Side-chain substitutions in a minibinder against an aminotransferase

The target was a class I and II aminotransferase from Gammaproteobacteria.

Target sequence: MDRRSDLLRLSNEVVRPFYQRRVGETIALIRRYLSPEQCLIHKPEGAIFLWLWFKDLPITTELLYQRLKKRGVLMVPGHYFFPGLEQDWPHAHQCLRMNYVPEPDKIERGIAILAEEIEKAMAHG

Starting binder sequence: SNDDLYIFFIGRYDVLAILSIAERKLSKEQYEEIIRELKEAGFDPDDIEAKGIKYSKKLIEVIEKLLDLIRNN

All structures and binding outcomes here were computed predictions, and none was tested by experiment.

The first design changed binder glycine 11 to serine, and predicted binding was about the same. Either loop residue only grazed target Asn99, so the starting sequence remained the current lead, the basis for further designs until one improved on it.

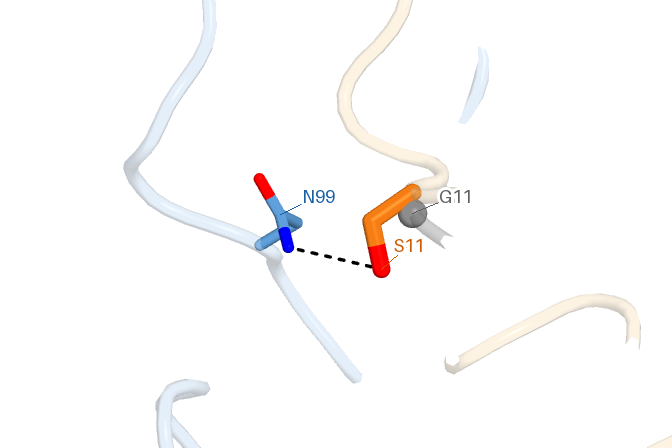
Glycine 11 to serine beside target Asn99, with the old residue gray, the new one orange and the target's residues blue. Here and below, any dashes link polar atoms that lie close in one sampled model; some don't hold up in repeat predictions, and the text doesn't count them.

The binder was next changed by isoleucine 18 to lysine and arginine 24 to histidine, and modelled binding was impaired. In the first helix, Ile18 had rested against target Phe81, while Arg24 had brushed target Pro83. The variant could not be placed reliably. A charge beside an aromatic patch may have been unfavorable, but neither substitution was tested alone.

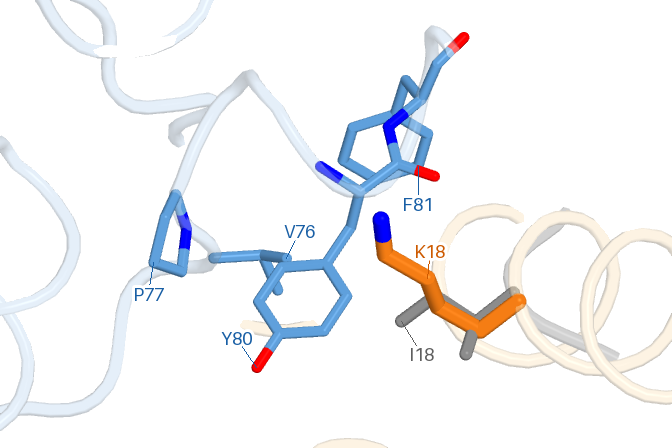
Isoleucine 18 to lysine, laid onto the earlier design's pose, near target Val76, Tyr80 and Phe81.

Versus the current lead, phenylalanine 9 to valine was predicted to bind worse. From the binder's loop, Phe9 had nestled among target Val73, Met75, Met98, Pro102, Ile107 and Gly110. No dependable pose emerged with valine, which was probably too small for this hydrophobic pocket.

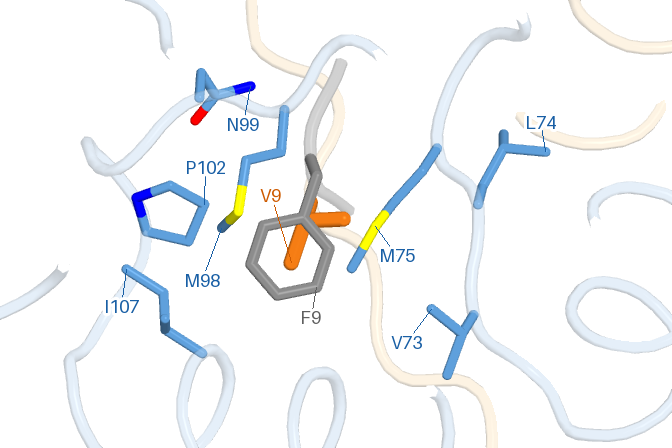
Phenylalanine 9 to valine among target Val73, Met75, Met98 and Ile107.

Modelling leucine 5 to valine with leucine 67 to histidine gave impaired binding. Loop residue Leu5 had scarcely reached target Gly72, whereas Leu67, in the third helix, had lain against target Tyr80. The more polar histidine was thus the likelier cause, although the changes were paired and the new pose was uncertain.

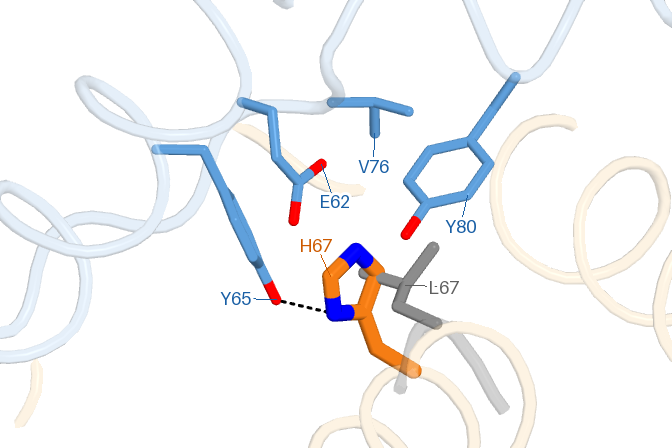
Leucine 67 to histidine near target Tyr65 and Tyr80.

With isoleucine 21 to threonine, predicted affinity was far higher than that of the current lead. Ile21, in the first helix, had contacted target Phe81 and Pro83. Threonine packed against target Tyr80 and Pro83 and hydrogen-bonded to the Tyr80 backbone, suggesting that a small hydroxyl-bearing residue suited this edge of the aromatic patch. Binder Arg24 also settled against target Pro83, and binder Lys25 gained a salt bridge to target Glu86, although binder Glu64 lost its bridge to target Lys69. This design became the current lead.

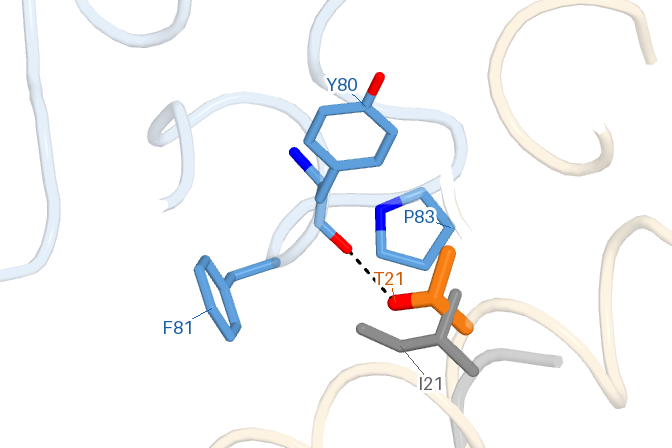
Isoleucine 21 to threonine beside target Tyr80, Phe81 and Pro83.

The next design combined aspartate 14 to serine with glutamate 64 to asparagine, and the prediction was greatly reduced binding. In the first helix, Ser14 gave up a salt bridge to target Arg97. In the third, Asn64 traded packing against target Lys69 for a hydrogen bond to target Tyr65. The lost charge pair plausibly outweighed the gains, though its effect was not isolated.

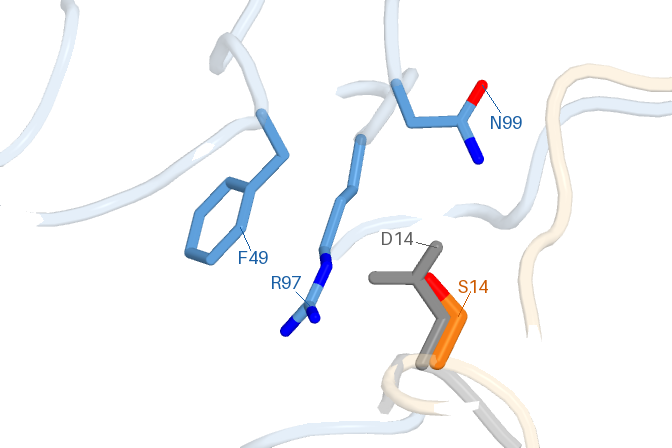
Aspartate 14 to serine near target Phe49, Arg97 and Asn99.

Changing leucine 67 to tryptophan severely impaired computed binding. Leu67 had fitted against target Tyr65 and Tyr80, and the variant had no reliable placement. The bulky indole may not have fitted beside these rings.

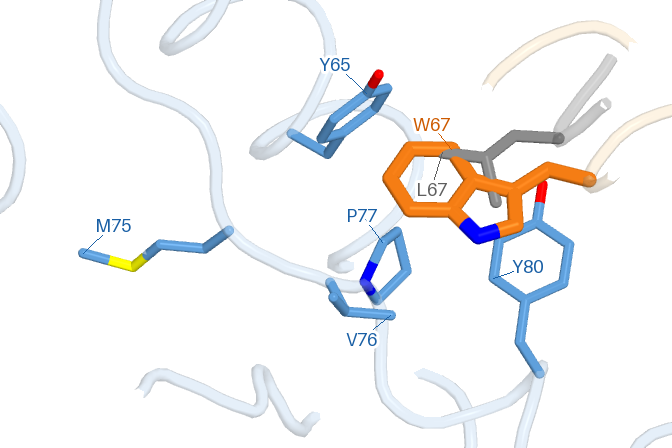
Leucine 67 to tryptophan near target Tyr65, Val76 and Tyr80.

Against the current lead, tyrosine 6 to histidine with phenylalanine 9 to valine was expected to bind far worse. Loop position 6 shifted from target Gly72 and Leu74 to target Arg109. Val9 packed against only Met75 and Met98 in the target pocket, and the loop lost backbone hydrogen bonds to target Gly72 and Leu74. Valine had already been unfavorable alone, but histidine's share was unknown.

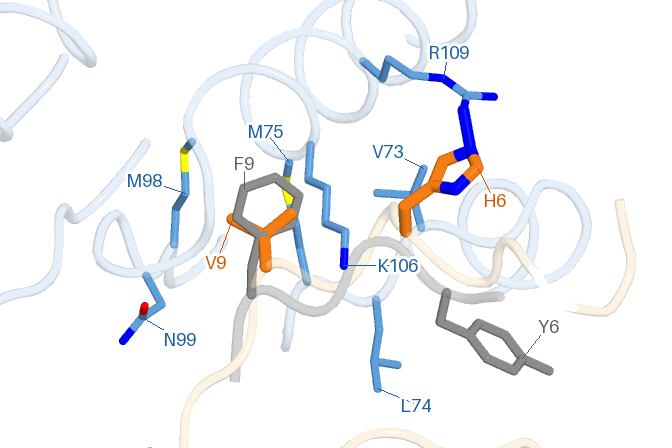
Phenylalanine 9 to valine and tyrosine 6 to histidine, with target Leu74, Met75, Met98 and Arg109.

For arginine 71 to asparagine, the model indicated impaired binding. Arg71, in the third helix, had formed a salt bridge with target Glu62 and leaned on target Tyr80. The shorter, neutral asparagine kept the Tyr80 contact and added a hydrogen bond there, which apparently did not replace the charge pair.

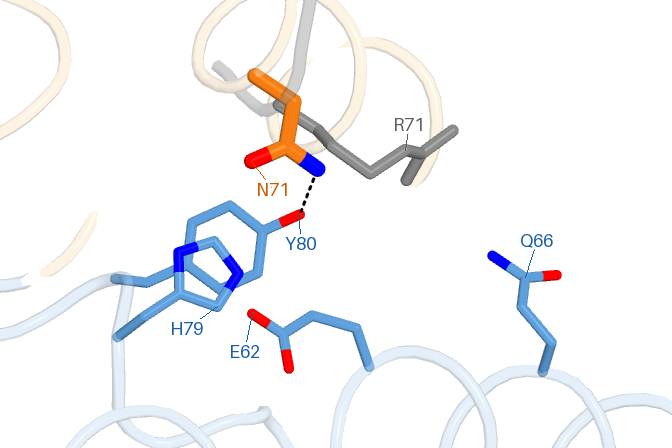
Arginine 71 to asparagine near target Glu62 and Tyr80.

Predicted affinity was far lower with isoleucine 60 to methionine and isoleucine 70 to phenylalanine, both in the third helix. Met60 packed against target Leu74, which isoleucine had hardly reached, and position 70 stayed against target Tyr80. These contacts did not explain the decline.

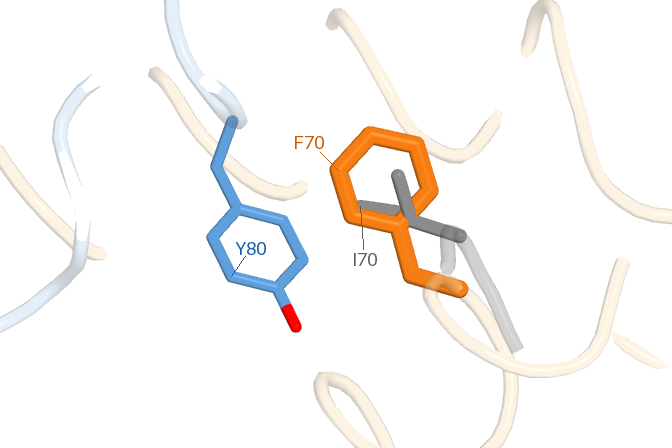
Isoleucine 70 to phenylalanine beside target Tyr80.

Aspartate 14 to tyrosine was examined next, and predicted binding fell sharply. The carboxylate that had paired with target Arg97 was gone, and no trustworthy pose was found. Both lost charge and added bulk could have contributed.

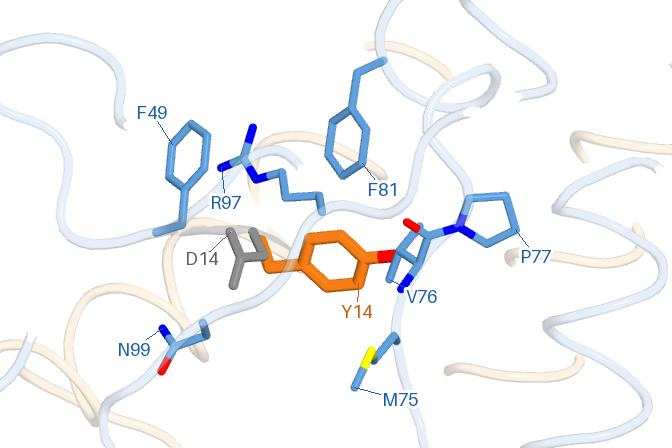
Aspartate 14 to tyrosine, laid onto the earlier design's pose, near target Phe81, Arg97 and Asn99.

When the binder was changed by phenylalanine 9 to glutamate, a large loss of modelled binding followed. The variant's position on the target was unresolved, but burying a charge in the nonpolar pocket that had held Phe9 would probably be costly.

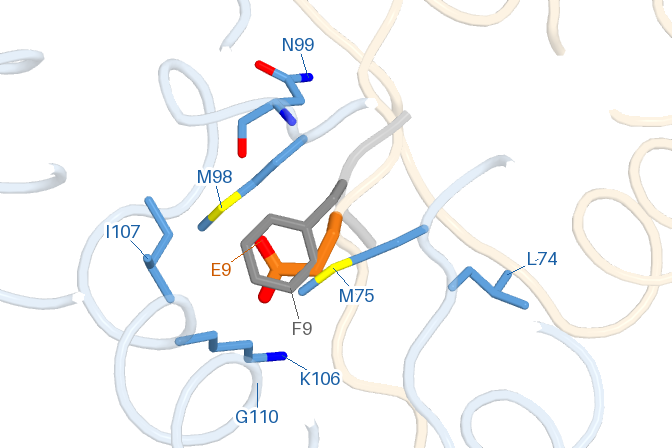
Phenylalanine 9 to glutamate among target Met75, Met98 and Ile107.

Relative to the current lead, aspartate 14 to leucine with glutamate 64 to methionine was predicted to bind far worse. Asp14 had paired with target Arg97 and Glu64 had touched target Lys69, but the variant gave no convincing complex. Although these substitutions could not be separated, every design lacking Asp14 had fared badly, suggesting that its charge mattered.

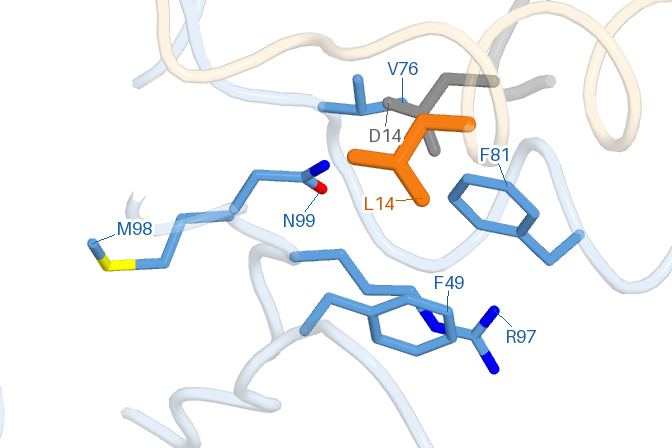
Aspartate 14 to leucine near target Phe49, Arg97 and Asn99.

The model returned greatly impaired binding for isoleucine 70 to methionine. Both residues contacted target Tyr80, but binder Arg24 and Lys25 lost their packing against target Pro83. Since the phenylalanine design had also scored poorly, compact, branched isoleucine may have seated the helices better than longer side chains.

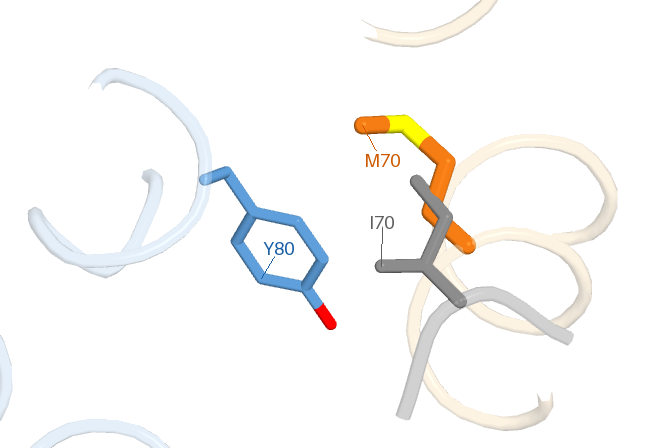
Isoleucine 70 to methionine beside target Tyr80.

The expected affinity of the arginine 71 to proline variant was far lower than that of the current lead. Arg71 had engaged target Glu62 and Tyr80, and the variant could not be placed with confidence. Proline cannot form the salt bridge and may also have distorted the end of the helix.

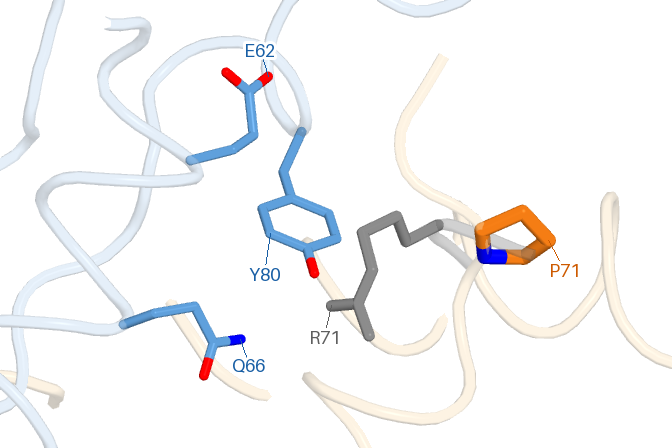
Arginine 71 to proline near target Glu62, Gln66 and Tyr80.

Another design changed tyrosine 6 to proline, and the prediction was greatly enhanced binding. Proline touched target Gly72 and Leu74, just as tyrosine had. Binder Ile7 gained contact with target Pro102, while binder Ile10 lost contact with target Leu74. These small shifts did not readily explain the gain, but proline restricts the backbone and may have held the loop in its bound shape. This design, carrying Pro6 and Thr21, became the current lead.

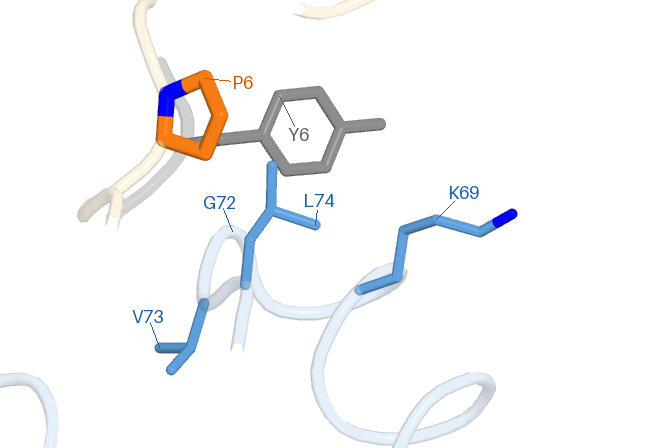
Tyrosine 6 to proline beside target Gly72, Val73 and Leu74.

Changing phenylalanine 9 to glutamine strongly impaired predicted binding. Gln9 kept the backbone hydrogen bonds to target Leu74 and Asn99 and still met target Met75 and Met98, but it lost the rest of the pocket. Binder Asp14 also lost a hydrogen bond to target Asn99. Backbone pairing seemed insufficient without a large nonpolar side chain.

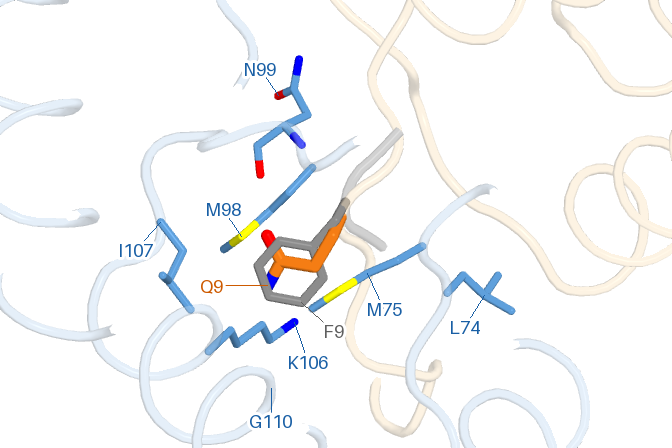
Phenylalanine 9 to glutamine among target Leu74, Met75, Met98 and Asn99.

Versus the current lead, phenylalanine 8 to methionine with glutamate 64 to isoleucine was predicted to bind better. Before and after, loop position 8 lay against target Leu74, and position 64 against target Lys69 and Leu74. The new side chains may have fitted around that leucine better, but the unchanged contacts left the cause open, and neither could be credited alone. Both were carried into the current lead.

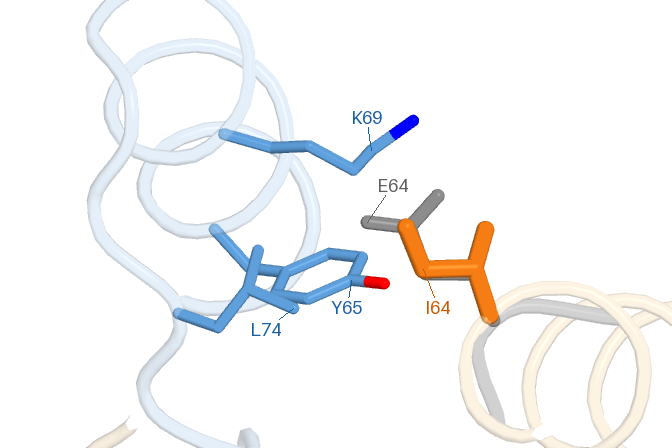
Glutamate 64 to isoleucine near target Tyr65, Lys69 and Leu74.

Modelling proline 6 to asparagine with isoleucine 18 to tyrosine gave much weaker binding. Asn6 replaced packing against target Gly72 with backbone hydrogen bonds involving target Gly72 and Lys106, while Tyr18 kept the contacts with target Val76 and Phe81. Binder Leu5 gained packing, but binder Ile7, Phe9 and Ile10 lost packing against target Pro102, Asn99 and Val76, respectively. A looser loop or crowding at position 18 could have been responsible, and neither substitution was kept.

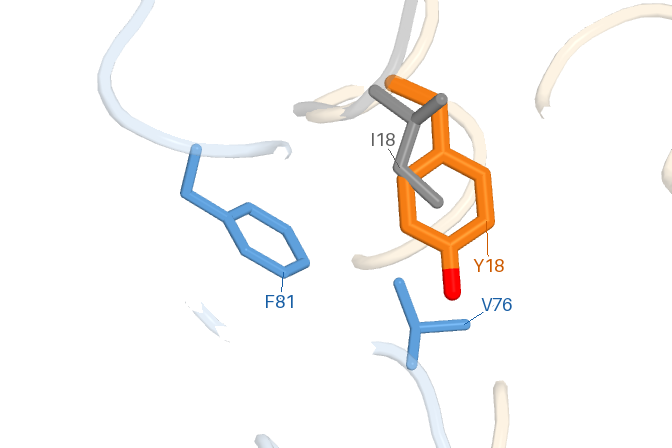
Isoleucine 18 to tyrosine beside target Val76 and Phe81.

The best design overall carried Pro6, Met8, Thr21 and Ile64. Its interface was modelled with confidence, and it was predicted to bind far better than the start.

Final binder sequence: SNDDLPIMFIGRYDVLAILSTAERKLSKEQYEEIIRELKEAGFDPDDIEAKGIKYSKKLIEVIIKLLDLIRNN

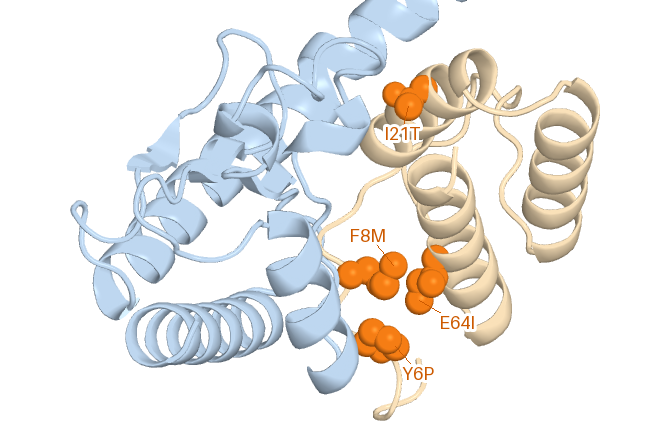
The whole final complex, with the target pale blue, the binder pale orange and side chains that differ from the start as orange spheres.

For this target, the predictions favored a binder loop whose backbone paired with target Gly72, Leu74 and Asn99, with phenylalanine at position 9 filling the hydrophobic pocket and proline at 6. In the first helix, they favored aspartate at 14 opposite target Arg97, nonpolar isoleucine at 18, and threonine at 21 to reach the backbone of target Tyr80. In the third helix, they favored leucine at 67 and isoleucine at 70 against that tyrosine, and arginine at 71 opposite target Glu62. Methionine at 8 and isoleucine at 64 were favored as a pair around target Leu74. The predictions argued against small or polar residues at 9, removing the charge at 14 or 71, rings at 67 and longer side chains at 70.